A patch of protein that mixes greasy side chains with charges of both signs is an awkward thing to grip. A binder has to cover the hydrophobic parts while finding partners for the polar groups it hides from water. Here that patch lies on the protein component of bacterial ribonuclease P, and the binder is an antibody Fv.

Target: MSEDYQGFRRLRKSWEYKRVKLMGCKYSTPHFVLLVADNVVDMSRLGVTVSRRVGNAVERNKVKRIIREFFRLNREKILDPLDYSVIARRGSAQLLSSEINLELKSLFLKTAINK

Starting antibody: VH: QVQLQESGPGLVKPSETLSLTCSVSGASMSNTADIWIRQPAGKGLEWIGRFHGFYNATYNPSLRSRVTMSVDTSKNQFSLKLTSVTAADTAVYYCARTDLRRFRGPGIEYWGQGTLVTVSS VL: DIQMTQSPATLSASVGDRVSITCRASQSIYYGLAWYQQKPGKAPKLLIYKASKLESGVPSRFSGSGSGSEFTLTISSLQPDDFAIYYCQQDYPDYITFGQGTKVEIK

Predicted complex (target, then binder):
């Protein structure tokens, strides 16, 4: 589908997000939560949730874009065929892009250590 | 190393409640799924229920009206109650655990040794 | 509910034989299948997960294949330790179901 182009396949349906929340391993930083779960399709998929507490539509879309770009650029390091759900928290829109990337990198390092 | 041990009465009277506890040692792990499975003598495996951390349990639809699972994180234990038992509930009962961090898909890595529960008057 | 049907129910074989057990799901479960070995008086032991991935410590003579609704467990050269009952299992999307089992016994 269109979400497969040059990147991760996206989580789409609400039940997919719910399953990752229920079955996933949870990792946190001050401004982000990462949930990581198995899937039956054996391919990497990404879901991004940015709540209204984070900001207006422009701010939320900026945060979503930064998260998706992080995953795209780091695909080789995160090639495990799992479902990834990233949830941005209040304050994330006030971060510099470099600060967001640092927190996201920290989350992935936590997933590798706990394997 | 992770070890699971079932405990509870081995004999239960018909119409009463079967109660079992699984004690887990070797790791107190977040990101687990806790599972009960049973096996009547000479027969196949039947899933009873699965509990996902702080969230709701999911139960086998054929047993759902009679089954309750609970978790005591302070004691690293999870429990099964099955009400209104009959002779058909006689089986070896296994507790089991999936470490969600290991990403084994549907695979269940850790099993208790099993405990026989007989339903008889 | 997704039903899991194994065949054959019983398989007689000799040490050194190549044996295969099939498991069929009533609807697609993609790669969401596990295989277990169970010996008398013991709990099942995980062999294969995600249809084809070998669990740590399991001999390489065990392999799994298939996707969608049909899956196969193969033992390339049967050993004395391999005479047991084998189960397939799935959990997609929420409920866990097992196949009815396949007994592999000495010929």
């Amino acid at each position: 589908m269109s979400e497969d182009y040059q990147g991760f396949r996206r989580l789409r349906k609400s039940w997919e997000y719910k399953r990752v929340k229920l079955m996933g391993c949870k990792y946190s930083t001050p401004h982000f939560v990462l949930l990581v779960a198995d899937n039956v399709v054996d391919m990497s998929r990404l879901g991004v949730t940015v709540s209204r507490r984070v900001g207006n539509a422009v701010e939320r879309n900026k945060v979503k874009r930064i998260i998706r770009e992080f995953f795209r650029l780091n695909r080789e390091k995160i090639l495990d065929p799992l479902d990834y759900s990233v949830i941005a928290r209040r304050g994330s829109a006030q971060l510099l892009s470099s600060e967001i990337n640092l927190e996201l990198k920290s989350l992935f390092l936590k997933t590798a250590i706990n394997k | 190393q992770v070890q699971l041990q079932e405990s509870g009465p081995g004999l239960v009277k018909p119409s009463e409640t079967l109660s079992l506890t699984c004690s887990v040692s070797g790791a107190s792990m977040s990101n687990t799924a806790d599972i009960w499975i049973r096996q009547p003598a000479g027969k196949g495996l039947e899933w009873i229920g699965r509990f996902h951390g702080f969230y709701n349990a999911t139960y086998n639809p054929s047993l759902r009206s009679r089954v309750t699972m609970s978790v005591d994180t302070s004691k690293n234990q999870f429990s099964l109650k099955l009400t209104s038992v009959t002779a058909a509930d006689t089986a070896v009962y296994y507790c089991a655990r999936t470490d969600l961090r290991r990403f084994r898909g549907p695979g269940i890595e850790y099993w208790g040794q099993g405990t026989l529960v007989t339903v008889s008057s | 509910d997704i039903q899991m049907t194994q065949s054959p129910a019983t398989l007689s074989a000799s040490v050194g034989d190549r044996v295969s057990i099939t498991c069929r799901a009533s609807q697609s479960i993609y790669y969401g299948l596990a295989w277990y070995q169970q010996k008398p008086g013991k709990a099942p032991k995980l062999l294969i997960y995600k249809a084809s991935k070998l669990e740590s410590g399991v001999p390489s003579r065990f392999s799994g294949s298939g996707s969608g609704s049909e899956f196969t467990l193969t033992i390339s050269s049967l050993q004395p330790d391999d005479f047991a009952i084998y189960y397939c299992q799935q959990d997609y999307p929420d409920y866990i179901t097992f196949g009815q089992g396949t007994k592999v016994e000495i010929k």

All structures and binding effects here are computed from modelled interfaces, with nothing measured. Antibody residues are labelled HC or LC for the heavy or light chain and numbered sequentially along each; unlabelled residues belong to the target. The site spans a helix carrying Trp15, Arg19, Leu22 and Met23, the neighbouring Gly24 and Cys25, and a loop from Asp38 to Asp42. Each mutant is compared with the parent, the best design so far.

The first mutant has arginine in place of LC Gly32, which only grazes Val40. Predicted binding is sharply reduced, and no reliable pose emerges. There may be too little room beside the target loop for a long side chain.

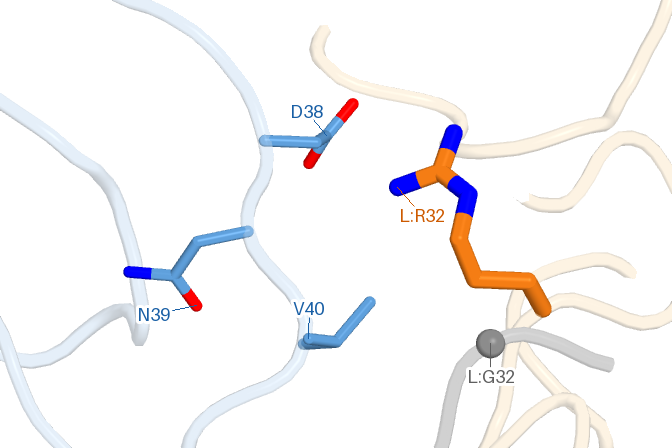
Arginine at LC 32 near Asp38, Asn39 and Val40, with the old side chain gray, the new one orange and target residues blue. Each close-up shows one of several predicted models, with close polar atoms joined by dashes; the discussion ignores those that don't recur across predictions.

Next come phenylalanine in place of HC His52, which rests on Met23, and asparagine in place of HC Phe103, which lies against Val36, Ala37, Asp38 and Leu82. The pair is predicted to be very harmful. The complex is too uncertain to reveal which mutation is responsible.

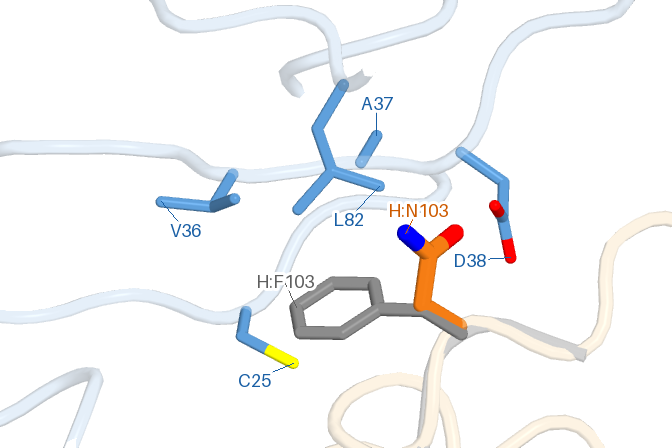
Asparagine at HC 103, overlaid on the parent's pose, near Val36, Ala37, Asp38 and Leu82.

Leucine in place of HC Tyr55, which has no regular target contact, is combined with valine in place of LC Gly32. This is expected to reduce affinity greatly, and the antibody finds no convincing placement. Crowding at LC 32 would fit both this result and the arginine's, though the leucine could contribute.

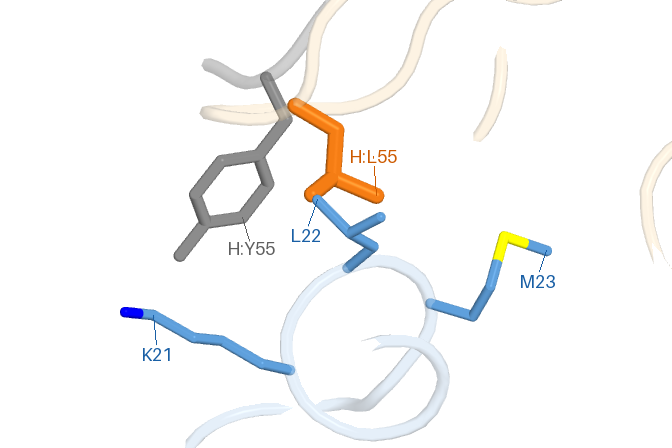
Leucine at HC 55, overlaid on the parent's pose, near Lys21, Leu22 and Met23.

Another mutant puts tyrosine in place of HC Arg101, which touches Cys25, and alanine in place of LC Tyr31, which covers Val41 and Asp42 and hydrogen-bonds to Val40, backbone to backbone. Predicted binding falls steeply, with no trustworthy pose. Alanine keeps the backbone groups, but perhaps the ring helps hold them in position.

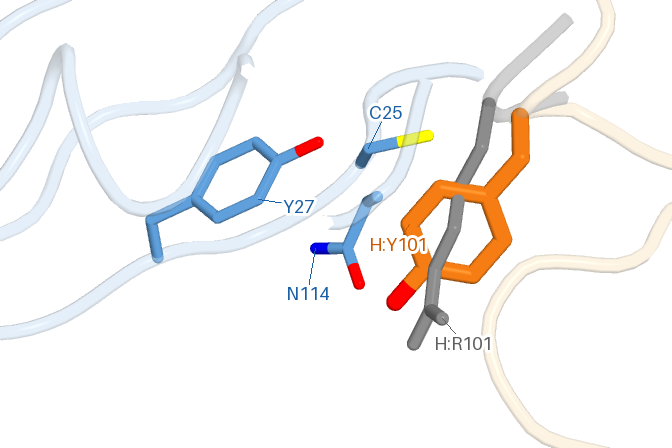
Tyrosine at HC 101 near Cys25, Tyr27 and Asn114.

Phenylalanine in place of HC Tyr55 comes with asparagine in place of LC Lys53, a salt-bridge partner of Asp42. Together they are predicted to weaken binding severely. The pose is unresolved, but losing a charge pair seems a likelier cause than losing a hydroxyl with no regular target contact.

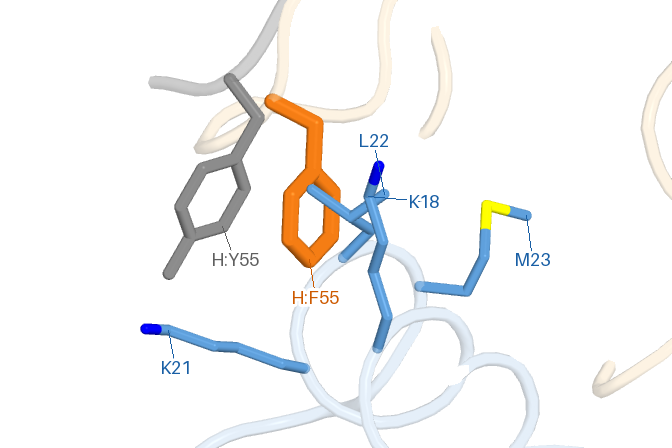
Phenylalanine at HC 55, overlaid on the parent's pose, near Lys18, Lys21, Leu22 and Met23.

Glutamate goes in place of LC Tyr30, which lies over Val40 and Val41, and isoleucine in place of LC Tyr92, which meets Trp15 and Val40. Predicted binding is much reduced, and no dependable complex forms in the model. Removing both rings plausibly strips the cover from this hydrophobic patch.

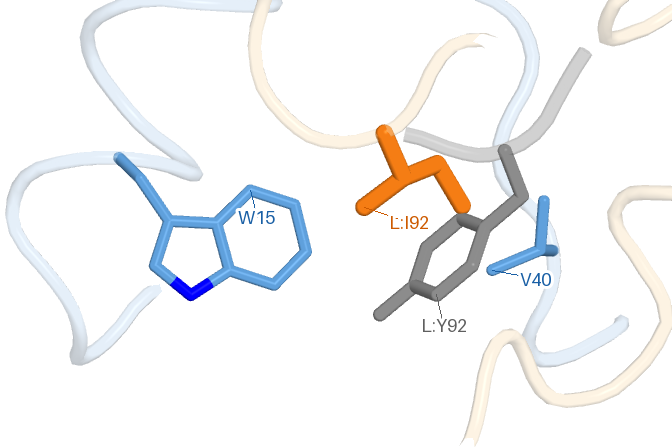
Isoleucine at LC 92 near Trp15 and Val40.

Asparagine in place of HC Arg104, whose backbone hydrogen-bonds to Asp38, is paired with histidine in place of LC Lys53, the partner of Asp42. A large loss of affinity is expected. No clear pose remains to inspect, but both mutations remove positive charge near the acidic loop.

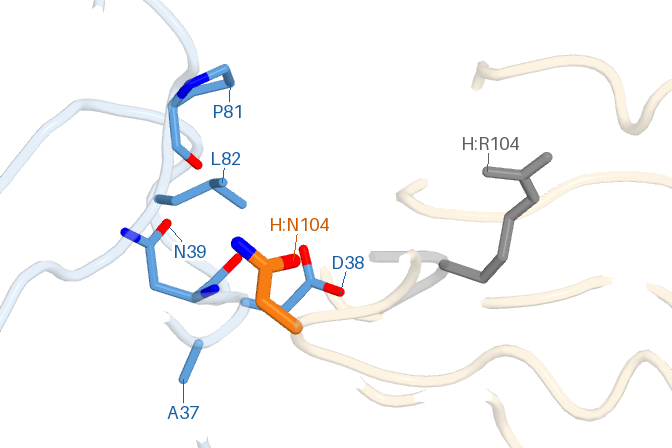
Asparagine at HC 104, overlaid on the parent's pose, near Asp38, Asn39 and Leu82.

The tyrosines around Val40 change again, with arginine in place of LC Tyr30 and tryptophan in place of LC Tyr92. This is predicted to be strongly harmful and leaves the placement uncertain. Either charge may suit the valines poorly at LC 30, or LC 92 may need tyrosine's particular shape.

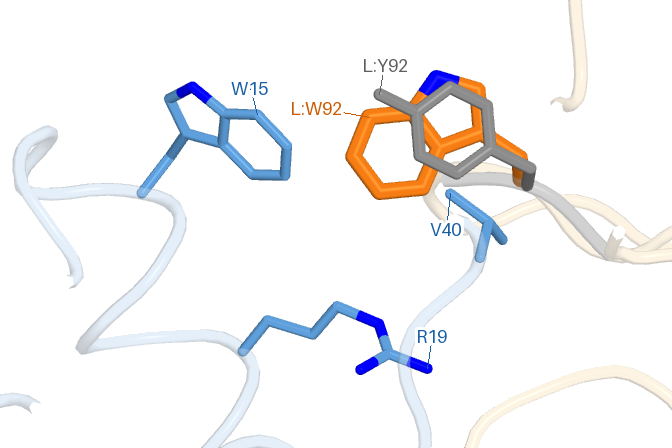
Tryptophan at LC 92 near Trp15, Arg19 and Val40.

Now leucine goes in place of LC Asp94, which makes no consistent target contact. Predicted binding is improved, and this mutant becomes the parent. The leucine settles against Leu22 and Met23, while the backbone of LC Pro93 gains a hydrogen bond to Arg19 and HC His52 leaves Met23. A nonpolar side chain probably suits this greasy helix face better than a carboxylate, which is costly to take out of water.

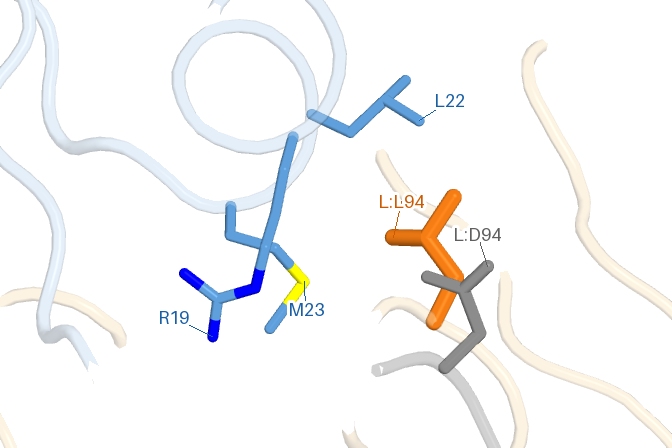
Leucine at LC 94 near Arg19, Leu22 and Met23.

Glutamate in place of HC Arg104 and threonine in place of HC Gly105 alter residues whose backbones both hydrogen-bond to Asp38. The combination is predicted to weaken binding greatly. The threonine keeps its bond and leans on Asp38, and LC Leu94 reaches Arg19, but the glutamate loses its bond and hardly meets Asp38. Repulsion between the carboxylates is a likely explanation.

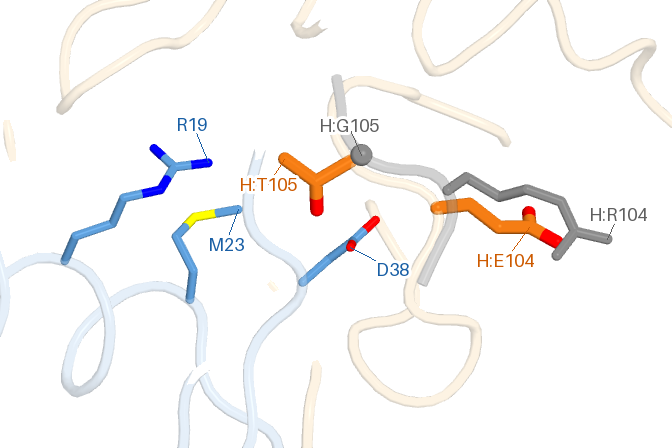
Glutamate at HC 104 and threonine at HC 105 near Arg19, Met23 and Asp38.

Proline goes in place of HC Arg50, which in this parent contacts Met23, and tyrosine in place of HC Phe103, the ring beside Val36 to Asp38 and Leu82. Predicted binding is heavily reduced, without a credible pose. Proline might distort the antibody's strand, although the added hydroxyl cannot be cleared of blame.

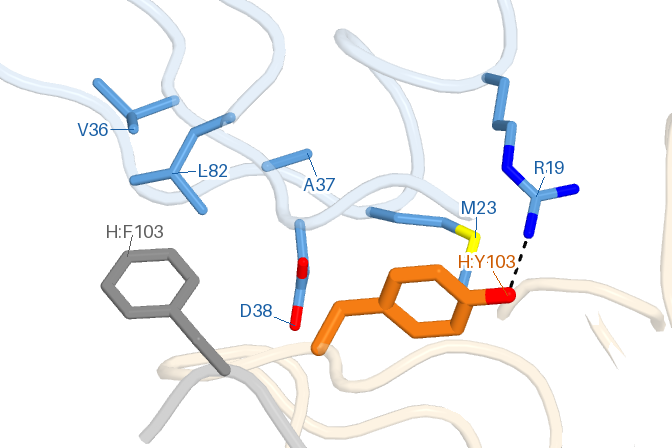
Tyrosine at HC 103 near Val36, Ala37, Asp38 and Leu82.

Glycine in place of HC Arg50 and glutamine in place of HC Leu100 both replace side chains that touch Met23. They are expected to reduce affinity substantially. The glutamine hydrogen-bonds to the Met23 backbone, but the glycine makes no lasting contact, and HC His52 shifts from Leu22 to Met23. The new bond apparently cannot repay the lost packing around the methionine.

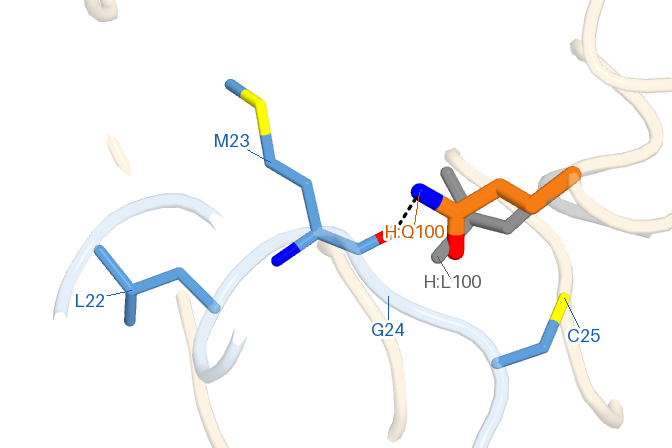
Glutamine at HC 100 near Leu22, Met23, Gly24 and Cys25.

Serine in place of HC Gly105, whose backbone bonds to Asp38, accompanies glycine in place of LC Pro93, which touches Trp15 and bonds to Arg19. Predicted binding is reduced. The serine keeps the Asp38 bond and adds one to Arg19, yet the glycine disengages and HC Phe103 slips off Ala37. Losing proline's packing and rigidity may outweigh the gain.

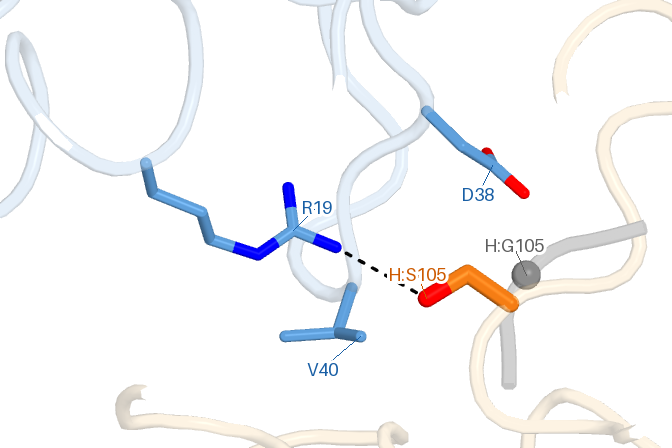
Serine at HC 105 near Arg19, Asp38 and Val40.

Leucine goes in place of HC Ala33, which has no stable target contact, and lysine in place of HC Leu100, which sits on Met23. The pair is predicted to be helpful and is carried forward. Both new side chains contact Met23, and the lysine also hydrogen-bonds to the backbones of Leu22 and Gly24. Lysine seems well suited because its hydrocarbon stem can pack while its amine reaches exposed carbonyls at the helix end, though the leucine may share the credit.

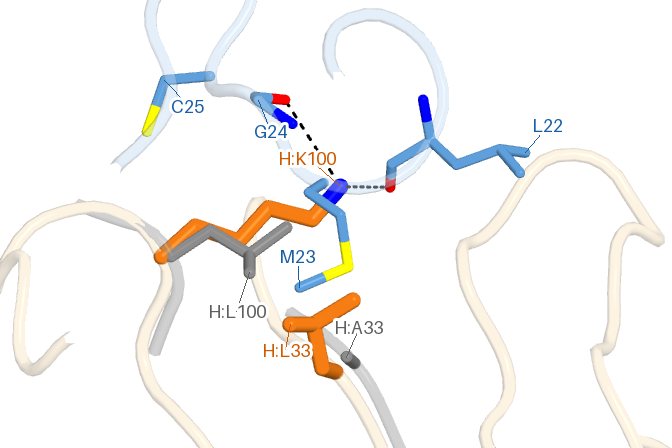
Leucine at HC 33 and lysine at HC 100 near Leu22, Met23, Gly24 and Cys25.

Asparagine in place of HC Phe103, the ring against Val36 to Asp38 and Leu82, is now joined by threonine in place of HC Gly105, a backbone partner of Asp38. This is expected to enhance affinity, and the mutant takes over as parent. The asparagine retains only Asp38 and Leu82, while the threonine keeps the backbone bond and adds packing and a side-chain hydrogen bond to Asp38. HC His52 bonds to the Leu22 backbone and HC Lys100 spreads onto Gly24 and Cys25, although HC Arg101 leaves Cys25 and LC Tyr31 leaves Asp42. Better polar pairing around Asp38 may explain the gain. Both mutations appeared earlier in losing mutants, so their companions or the parent evidently matter.

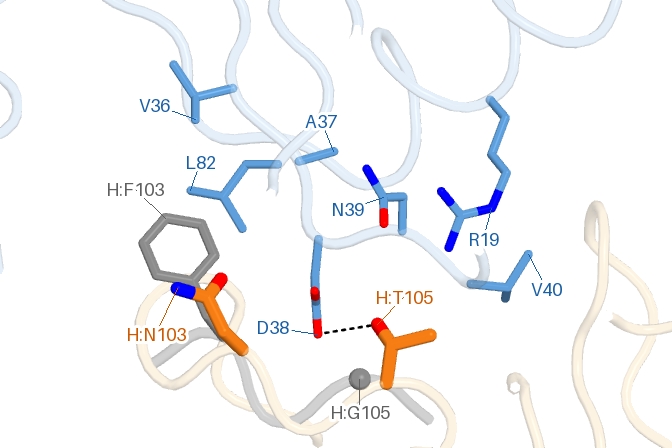
Asparagine at HC 103 and threonine at HC 105 near Ala37, Asp38, Asn39 and Leu82.

Tryptophan goes in place of LC Ile29, which brushes Val40, and glutamine in place of LC Lys50, which forms a salt bridge with Asp38 and touches Asp42. Predicted binding drops a long way. Tryptophan gains no real contact and glutamine scarcely reaches Asp38. HC residues 103 to 105 also lose contacts with Asp38, despite new heavy-chain contacts with Met23, Cys25 and Lys26. The salt bridge may organize this whole cluster.

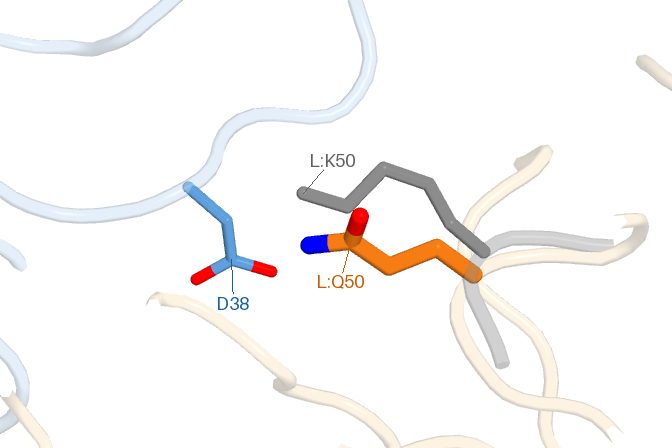
Glutamine at LC 50 near Asp38, with the parent overlaid on the mutant's pose.

Methionine in place of HC Lys100, which bonds to the Leu22 and Gly24 backbones, comes with tyrosine in place of LC Pro93, which contacts Trp15 and Arg19. The result is predicted to be harmful. Methionine still lies against Met23 and Cys25, and tyrosine against Trp15, but both positions lose their hydrogen bonds and several light-chain contacts fade. Packing alone appears to be an inadequate substitute.

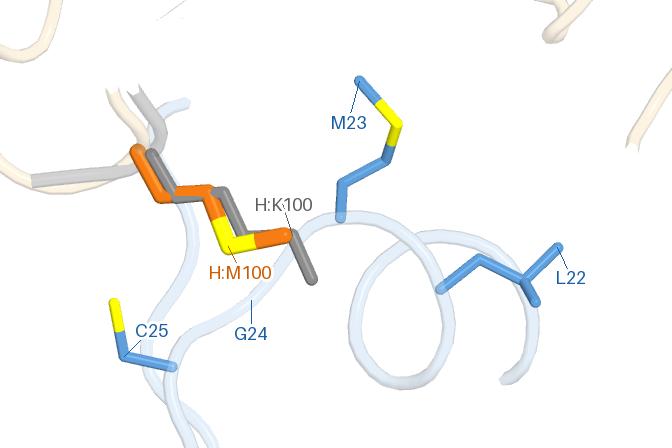
Methionine at HC 100 near Leu22, Met23, Gly24 and Cys25.

The best design therefore carries LC Leu94 with HC Leu33, Lys100, Asn103 and Thr105. Its modelled interface is confident, and its predicted binding is far better than the starting antibody's.

Final antibody: VH: QVQLQESGPGLVKPSETLSLTCSVSGASMSNTLDIWIRQPAGKGLEWIGRFHGFYNATYNPSLRSRVTMSVDTSKNQFSLKLTSVTAADTAVYYCARTDKRRNRTPGIEYWGQGTLVTVSS VL: DIQMTQSPATLSASVGDRVSITCRASQSIYYGLAWYQQKPGKAPKLLIYKASKLESGVPSRFSGSGSGSEFTLTISSLQPDDFAIYYCQQDYPLYITFGQGTKVEIK

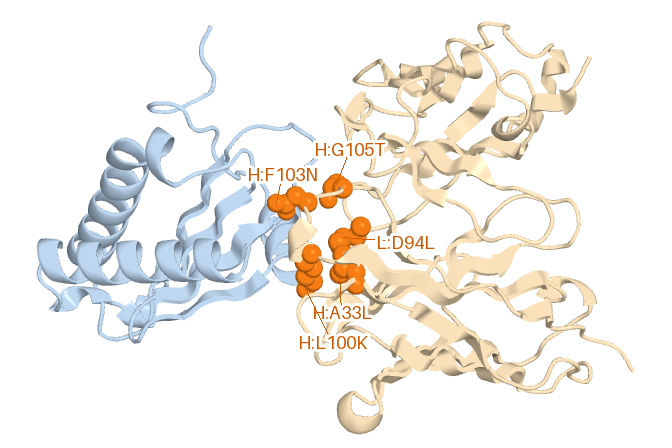
The final complex, with the target pale blue, the antibody pale orange and mutated side chains as orange spheres.

For this target, the predictions favor nonpolar cover over Leu22 and Met23 from LC Leu94 and HC Leu33, with HC Arg50 kept alongside and HC Lys100 donating hydrogen bonds to the target backbone. Around Asp38 and Asp42 they favor positive charge and hydrogen-bond donors: LC Lys50 and Lys53, with HC Asn103, Arg104 and Thr105. Trp15, Val40 and Val41 appear best served by LC tyrosines 30, 31 and 92, with LC Pro93 presenting its backbone to Arg19.

The predictions argue against an acid facing Asp38, neutralizing the light-chain lysines, enlarging LC Gly32, or trading away the packing on Met23 and the valines. Only the mutations to LC Leu94 and LC Arg32 are tested alone, so the other preferences are inferences from pairs.